# Design review: a minibinder for a Sordariomycetes NAD(P)-binding domain protein

The target is an NAD(P)-binding domain protein from Sordariomycetes.

Target sequence: MATPVPVASLGRDAKVSEAVRERLLPDYDVVHTCLDLSAAEVELPALFAGDLTIANAAGLGSNVSKPAGERAVPKIVLFGGDIPDDEVSRVTAAIRARTPSIRSIKVSKLDVLKAGGLGPNPDVIAKVYRKKIAKEEA

Starting binder: SSLTEEERVLFYSRRSIRDYPRHRREVLEESRRKGFSEEEMRDVERMAEELRLRVLRSIPEYAAGVAAGKYR

In silico complex, binder last:
Amino acid sequence: MATPVPVASLGRDAKVSEAVRERLLPDYDVVHTCLDLSAAEVELPALFAGDLTIANAAGLGSNVSKPAGERAVPKIVLFGGDIPDDEVSRVTAAIRARTPSIRSIKVSKLDVLKAGGLGPNPDVIAKVYRKKIAKEEA
Amino acid sequence: SSLTEEERVLFYSRRSIRDYPRHRREVLEESRRKGFSEEEMRDVERMAEELRLRVLRSIPEYAAGVAAGKYR
């Protein structure tokens, strides 16, 4: 039985983030979600580098309900459509300063529309994430 | 977590309709930043409007109005 690939995310909407997490399972597990840039710049670099005790200000993701020893280190950072490209670059660079190999993926609002989604449609968002993750693996 | 998949889909559909003016504006702004031509911008607008009508048809309280042409 395959274990979900752990990922982390930065978004702006808690309910959309939770809905997307549900739709990425069982292949991908969003273990840690940030909802603002300040938290992402502190929490994500530490988490990707293996600090499983790092605080989770938003309280979102599957690591929250687990003791530190059961938490997972993410391999991919996902960015929602509300995140400006300069913030995507800043957070990605901050993570890569400690963990150069991580993958960084954004799903823009235009990406969602082209995939047949109106606004923050979690089904479409998850589908586009899966497509982009699979494409970069090739 | 106690909601069915159908109830969750309806929740996000209703929200998409509520937020459509803002979302449409943001997609068009992104498209302009990416250098879309006037024709490409019209295509984006058409695509967004077509999706809006499709979503409205999927929501029980709007379906009759869509069939009657109320939201075109």
């Amino acid at each position: 039985m395959a274990t979900p690939v752990p990922v982390a995310s930065l978004g702006r909407d808690a309910k959309v983030s939770e809905a997307v997490r549900e739709r990425l399972l069982p292949d991908y597990d969003v273990v840690h979600t940030c909802l603002d840039l300040s938290a992402a710049e502190v929490e994500l670099p530490a988490l990707f580098a293996g600090d499983l005790t790092i605080a989770n200000a938003a309280g979102l993701g599957s690591n929250v309900s687990k003791p530190a020893g059961e938490r997972a280190v993410p391999k991919i950072v996902l960015f929602g459509g509300d995140i400006p490209d300069d913030e995507v670059s800043r957070v990605t660079a901050a993570i890569r300063a400690r963990t150069p190999s991580i993958r960084s993926i954004k799903v823009s609002k235009l990406d969602v529309l082209k995939a047949g989604g109106l606004g923050p449609n979690p089904d479409v968002i998850a589908k586009v994430y899966r497509k982009k993750i699979a494409k970069e693996e090739a | 977590s106690s909601l069915t998949e159908e109830e969750r889909v309806l929740f996000y559909s209703r929200r998409s309709i509520r937020d459509y003016p803002r979302h449409r504006r943001e997609v068009l702004e992104e498209s302009r930043r990416k250098g879309f031509s006037e024709e490409e911008m019209r295509d984006v607008e058409r695509m967004a409007e077509e999706l809006r009508l499709r979503v409205l048809r999927s929501i029980p309280e709007y379906a009759a109005g869509v069939a009657a042409g109320k939201y075109r």

Every structure, gain, loss and neutral effect described here is a computational estimate, not a measurement.

## 1. Tyr20Thr

Tyr20, in the binder's first helix, rests against Leu118 in a target loop. With threonine there, the mutant ranks far lower than the starting design, which remains the baseline. Thr20 still reaches Leu118, but binder Ser16 and Val55 stop packing against it. The large ring probably helps seat this leucine among its neighbours.

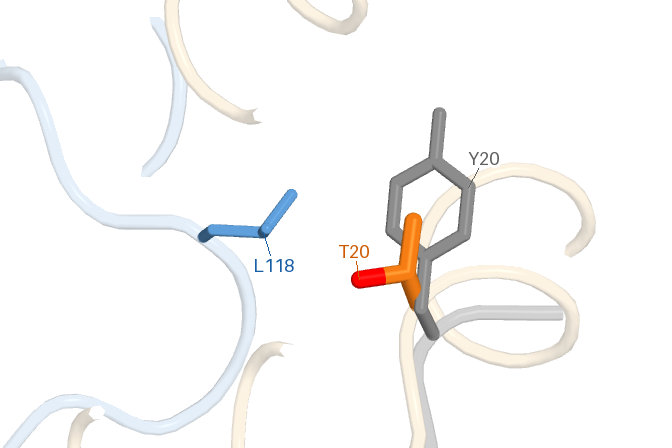
Tyr20Thr beside target Leu118, with the old side chain gray, the new one orange and the target blue. Here and below, any dashes link polar atoms that lie close in one sampled model; the text follows the consensus of the predictions, so the two can differ.

## 2. Arg8Gln + Glu26Met

In helix 1, Arg8 forms a salt bridge with target Glu22, while Glu26 pairs with target Lys109 but lies near the negative charge of target Asp82. The mutant ranks higher and becomes the baseline.

Gln8 hydrogen-bonds to target Arg23, which loses its salt bridge with binder Glu5. Met26 keeps the packing against Lys109, and binder Arg22 now pairs with Asp82. Less repulsion between like charges may help, but this comparison cannot credit either edit alone.

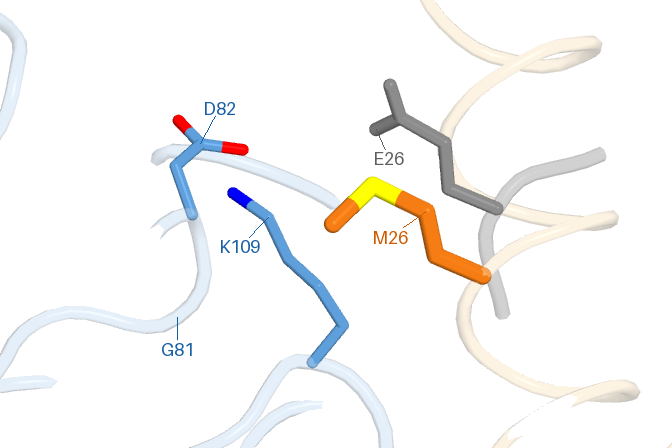
Glu26Met with target Gly81, Asp82 and Lys109.

## 3. Ser16Thr + Val44Ala

Ser16 in helix 1 lies against target Leu118 and hydrogen-bonds to its backbone; Val44 in helix 2 only grazes target Leu113. This mutant is predicted to bind far worse. It has no reliable modelled placement on the target. Threonine's extra methyl might crowd the target loop, or alanine might weaken the binder's own packing.

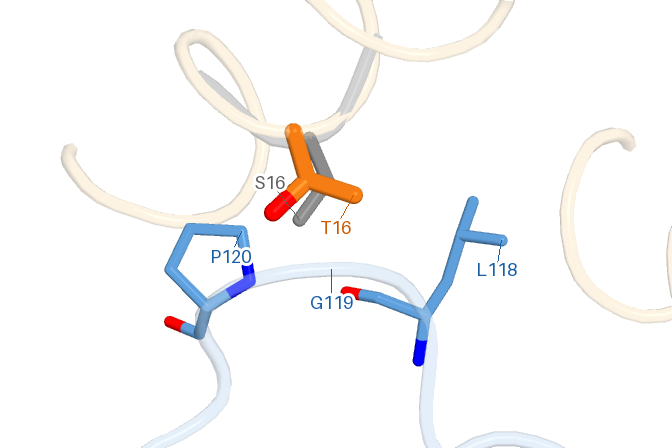
Ser16Thr, overlaid on the baseline pose, with target Leu118, Gly119 and Pro120.

## 4. Glu30Ala

Glu30 in helix 1 hydrogen-bonds to target Ser108 and to the backbone of target Leu110, and also leans on that leucine. Cut back to alanine, the design ranks far lower, and its position on the target becomes uncertain. The carboxylate probably anchors the binder by capping the start of a target helix, which a methyl group cannot do.

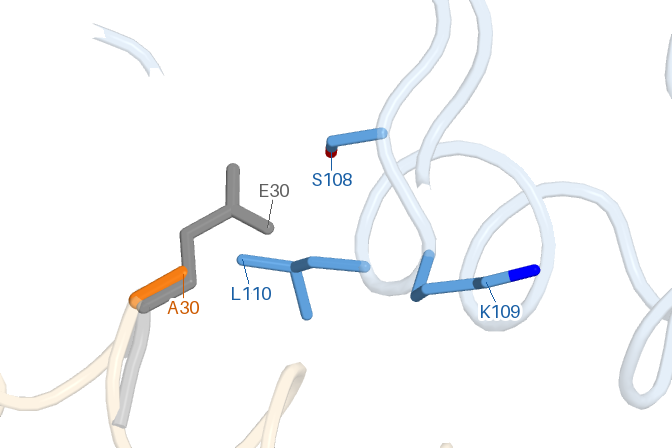
Glu30Ala, overlaid on the baseline pose, with target Ser108, Lys109 and Leu110.

## 5. His23Phe

His23 in helix 1 sits against target Lys109 and Gly119. Phenylalanine is predicted to bind better, and it joins Gln8 and Met26 in the baseline.

The new ring keeps those contacts and adds target Val112, Leu113 and Leu118, while binder Leu51 trades Leu113 for target Gly117. A larger, nonpolar ring appears to fill the hydrophobic hollow between the target's helix and loop more fully than histidine.

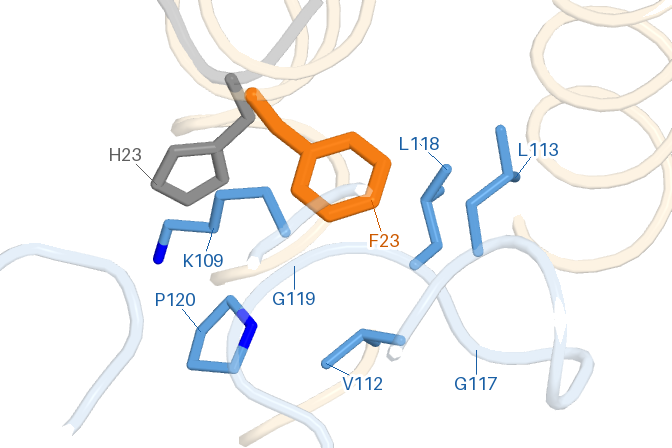
His23Phe among target Lys109, Val112, Leu113, Leu118 and Gly119.

## 6. Arg15Lys + Arg52Trp

Arg15 in helix 1 forms a salt bridge with target Asp13 and lies along target Pro120. Arg52 in helix 2 just brushes target Leu118. Together the edits rank far lower, with no trustworthy complex to inspect. Lysine preserves the charge, so the bulky tryptophan is the likelier cause, though this mutant cannot separate them.

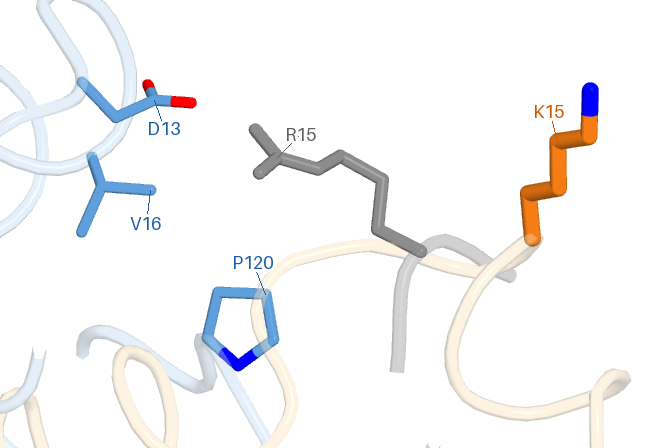
Arg15Lys, overlaid on the baseline pose, with target Asp13, Val16 and Pro120.

## 7. Ser16Asn

This edit enlarges binder Ser16, the small residue hydrogen-bonded to the backbone of target Leu118. Predicted binding is far worse.

Asn16 keeps that bond, adds one to the backbone of target Pro120 and packs more broadly along the loop. However, binder Phe11 and Tyr12 lose their hold on target Lys15, and Tyr12 leaves target Ala19 and meets target Asn121. The larger side chain seems to shift helix 1, gaining contacts at the expense of more valuable ones.

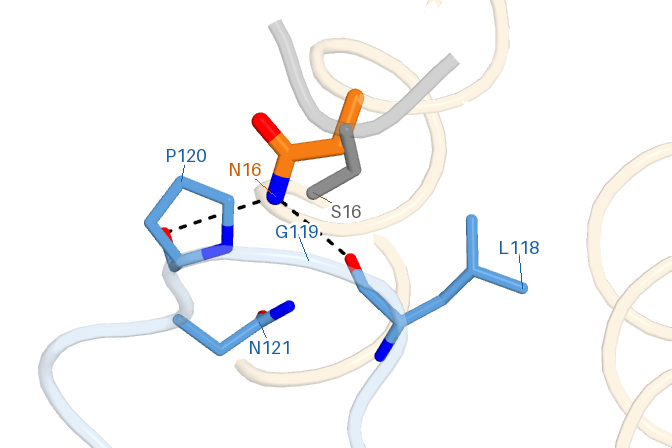
Ser16Asn beside target Leu118, Gly119, Pro120 and Asn121.

## 8. Leu51Ser

Leu51 in helix 2 covers target Gly116, Gly117 and Leu118. The serine mutant ranks about the same, so leucine stays. Ser51 still touches Leu118 and hydrogen-bonds to the Gly117 backbone, while binder Met47 reaches target Lys114. The accessible backbone of this glycine-rich loop may let a polar bond make up for lost packing.

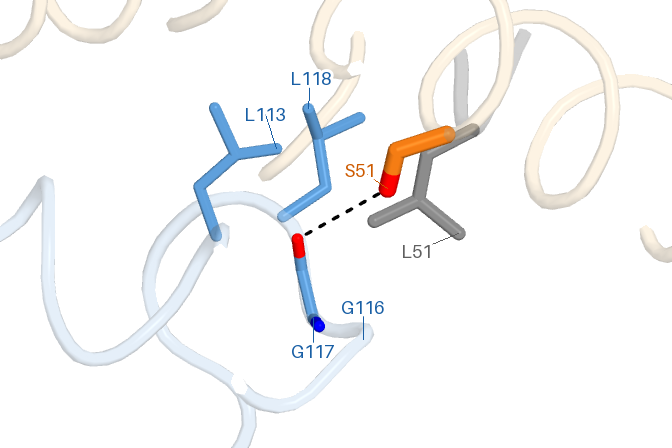
Leu51Ser with target Leu113, Gly116, Gly117 and Leu118.

## 9. Met26Glu

Binder Met26, which lies against target Lys109, returns to the original glutamate. The ranking is essentially unchanged, and methionine is kept. The salt bridge with Lys109 comes back along with the nearby like charge of target Asp82, and these may cancel. This hints that Arg8Gln drove the gain in mutant 2, although Phe23 has since changed the surroundings.

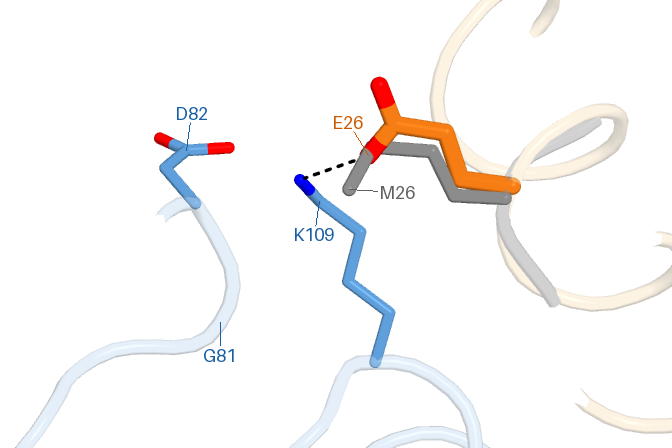
Met26Glu with target Gly81, Asp82 and Lys109.

## 10. Leu3Glu + Phe36Leu

Both positions lie in binder loops: Leu3 has no consistent target contact, and Phe36 skims target Leu110 and Lys114. The mutant ranks level with the baseline and is not adopted. Glu3 gains a salt bridge with target Lys15, while Leu36 makes no lasting contact. An ion pair on a flexible, probably exposed end may be worth little.

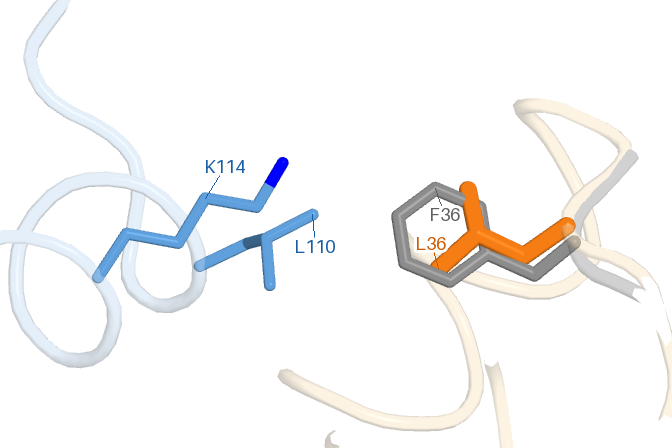
Phe36Leu near target Leu110 and Lys114.

## 11. Tyr12Thr + Phe36Met

Tyr12 in helix 1 hydrogen-bonds to the backbone of target Lys15 and nestles against target Ala19 and Pro122. Binder Phe36 lightly touches target Leu110 and Lys114. The pair of edits ranks lower.

Met36 behaves much like phenylalanine, but Thr12 loses the tyrosine's contacts and only grazes target Pro120 and Asn121. Its short reach is the likelier explanation, though it is not tested alone.

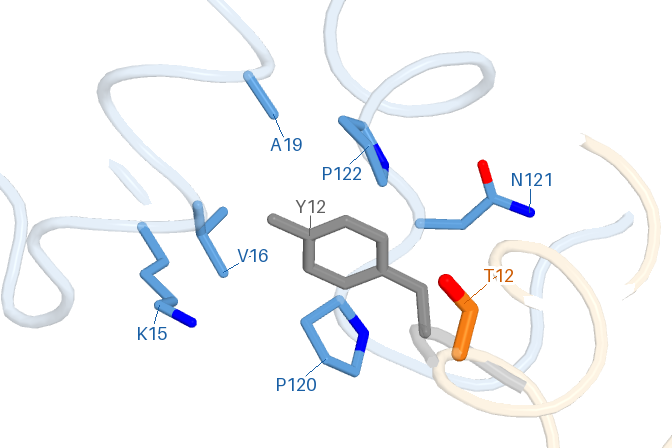
Tyr12Thr with target Lys15, Ala19, Pro120, Asn121 and Pro122.

## 12. Phe36Leu

Binder Phe36, at the fringe of target Leu110 and Lys114, now changes by itself. Predicted binding holds steady, and the baseline stands. Leu36 gives up those faint contacts at no evident cost. The result also suggests that the Glu3 salt bridge in mutant 10 adds little.

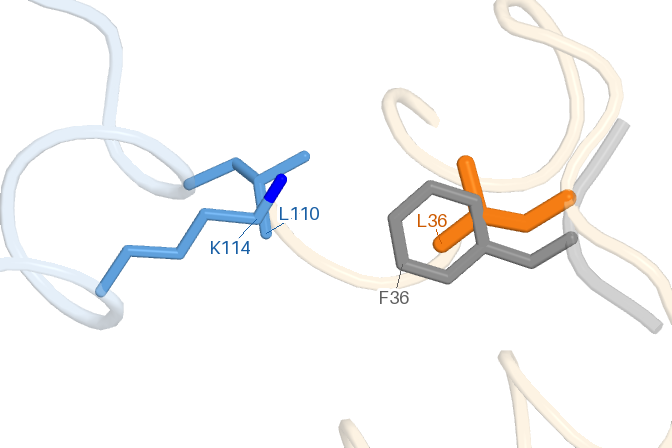
Phe36Leu alongside target Leu110 and Lys114.

## 13. Arg15Ala + Asp19Val

In helix 1, Arg15 pairs with target Asp13 and rests on target Pro120, which binder Asp19 scarcely reaches. Removing both charges ranks far lower and leaves the binding mode unresolved. Loss of the Asp13 salt bridge is a plausible cause, but valine, a poor helix former, may contribute.

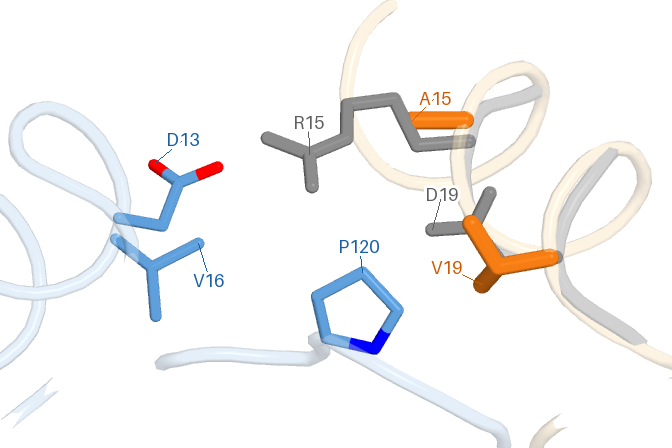
Arg15Ala + Asp19Val, overlaid on the baseline pose, with target Asp13, Val16 and Pro120.

## 14. Gln8Glu + Lys34Phe

These residues lie toward opposite ends of helix 1. In the baseline, Gln8 has only glancing contact with target Arg23, as does Lys34 with target Leu110. The mutant is predicted to bind far worse, and no dependable complex emerges. Such light contacts do not explain the drop, though Glu8 might be repelled by target Glu22, the original Arg8's partner.

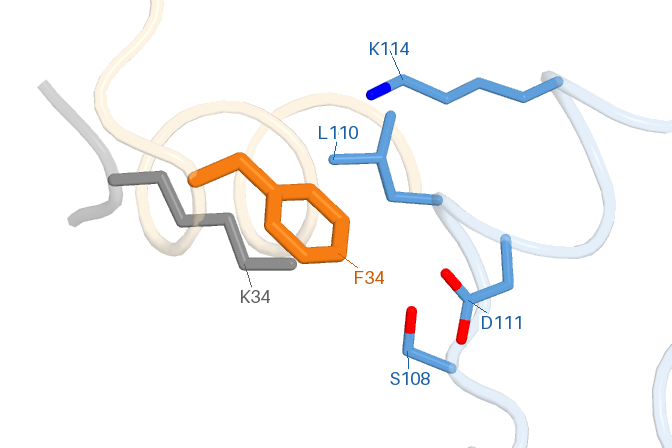
Lys34Phe, overlaid on the baseline pose, with target Ser108, Leu110, Asp111 and Lys114.

## 15. Met26Asp

A short acid replaces binder Met26 against target Lys109. The mutant ranks on a par with the baseline and is not carried forward. Asp26 forms a salt bridge with Lys109 but sits near target Asp82, which loses its pairing with binder Arg22. As with glutamate, attraction and repulsion seem to balance.

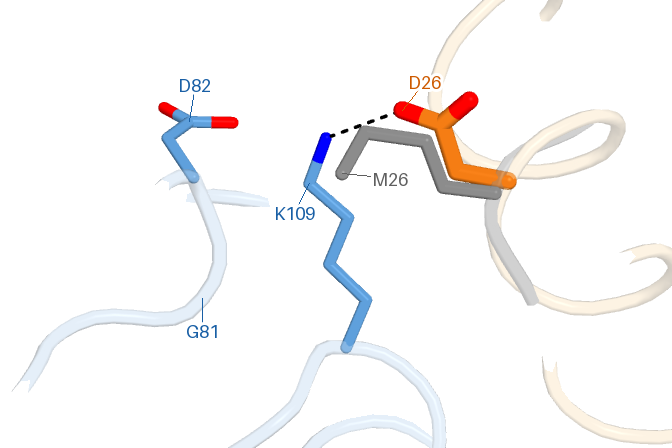
Met26Asp with target Gly81, Asp82 and Lys109.

## 16. Met47Phe + Arg52Glu

In helix 2, Met47 presses against target Leu113, and Arg52 lies at the edge of target Leu118. This combination ranks far lower and cannot be placed on the target with confidence. A rigid ring may not fit where methionine bends, or the charge reversal may unsettle the binder.

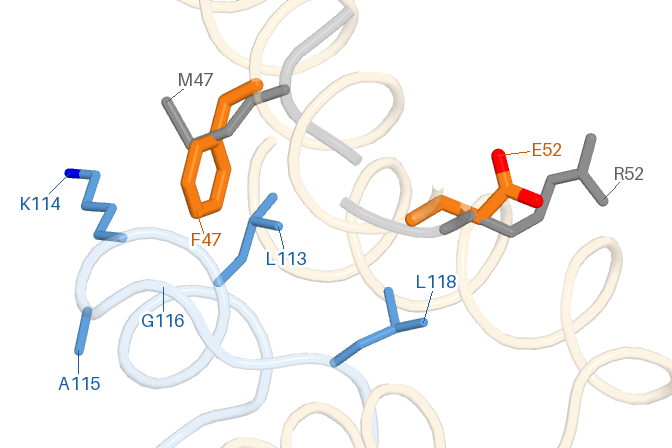
Met47Phe + Arg52Glu, overlaid on the baseline pose, with target Leu113, Lys114 and Leu118.

## 17. Arg22Ile + Leu51Lys

Arg22 in helix 1 pairs with target Asp82 but lies near the positive target Lys109; binder Leu51 spans target Gly116 to Leu118. Predicted binding is about the same, and neither edit is kept.

Ile22 sheds both the attraction and the repulsion. Lys51 preserves the loop packing, probably through its hydrocarbon stem, and hydrogen-bonds to the Gly116 backbone. Each edit may be neutral, or they may offset each other.

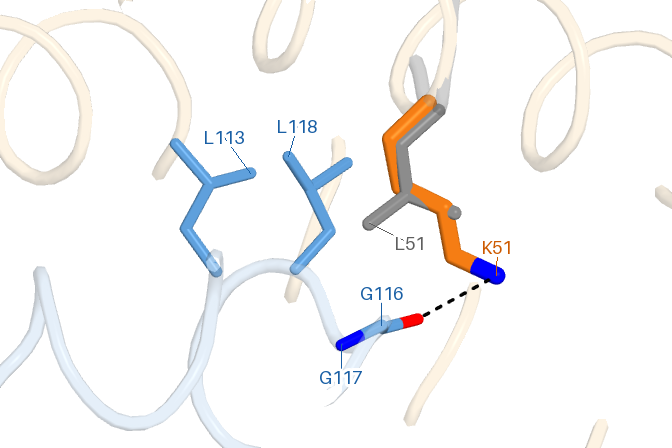
Leu51Lys with target Leu113, Gly116, Gly117 and Leu118.

## 18. Arg15Lys

Binder Arg15, the partner of target Asp13 and Pro120, becomes lysine with no accompanying edit. The ranking hardly moves, so arginine stays. Lys15 retains both the salt bridge and the packing, suggesting that either long, positive side chain serves. The drop in mutant 6 therefore points to Arg52Trp, alone or in combination with lysine.

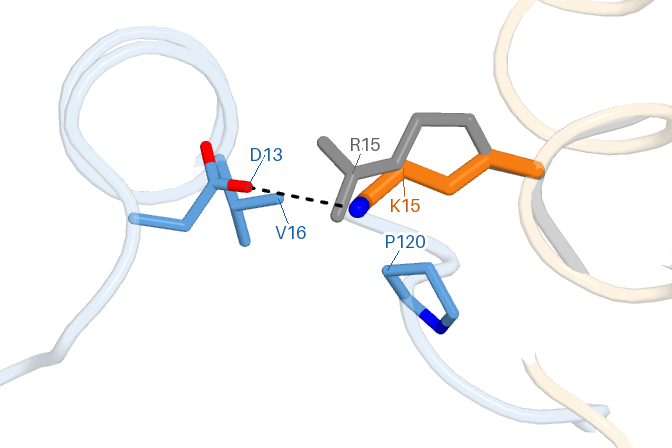
Arg15Lys with target Asp13, Val16 and Pro120.

## The final design and what the target wants

The best design is mutant 5, carrying Arg8Gln + His23Phe + Glu26Met. It ranks far higher than the start, and its interface is predicted with confidence.

Final binder: SSLTEEEQVLFYSRRSIRDYPRFRRMVLEESRRKGFSEEEMRDVERMAEELRLRVLRSIPEYAAGVAAGKYR

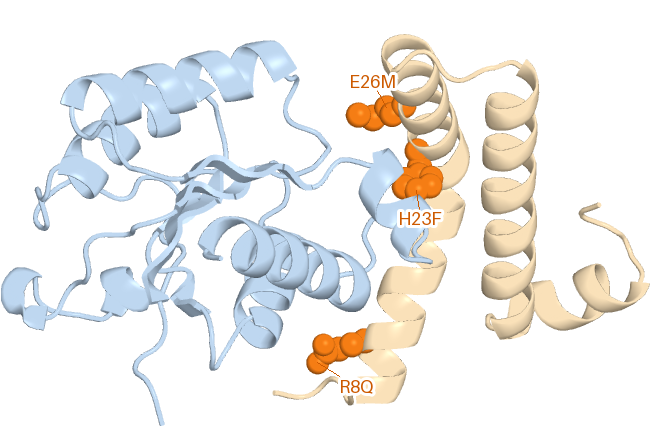
The final complex, with the target pale blue, the binder pale orange and the side chains from Arg8Gln + His23Phe + Glu26Met as orange spheres.

The predictions favor a binder that surrounds target Leu113 and Leu118 with hydrophobic side chains. The clearest evidence is for aromatic rings at binder positions 20 and 23, with Met47, Ala48 and Val55 completing the modelled patch from helix 2.

They also favor polar anchors along helix 1: a small serine at 16 for the backbone of target Leu118, and glutamate at 30 for target Ser108 and the Leu110 backbone. Tyrosine at 12, reaching the backbone of target Lys15, and arginine or lysine at 15, facing target Asp13, look important too, although those contacts are directly edited away only in paired edits.

Binder positions 26, 36 and 51, and perhaps 3 and 22, tolerate change. The predictions argue against shrinking Tyr20 or Glu30 and against enlarging Ser16. Less certainly, they disfavor a charge at 8, valine at 19, phenylalanine at 34 or 47, alanine at 44 and replacement of Arg52. Extra salt bridges or hydrogen bonds bring no dependable predicted gain, especially when they displace an existing anchor.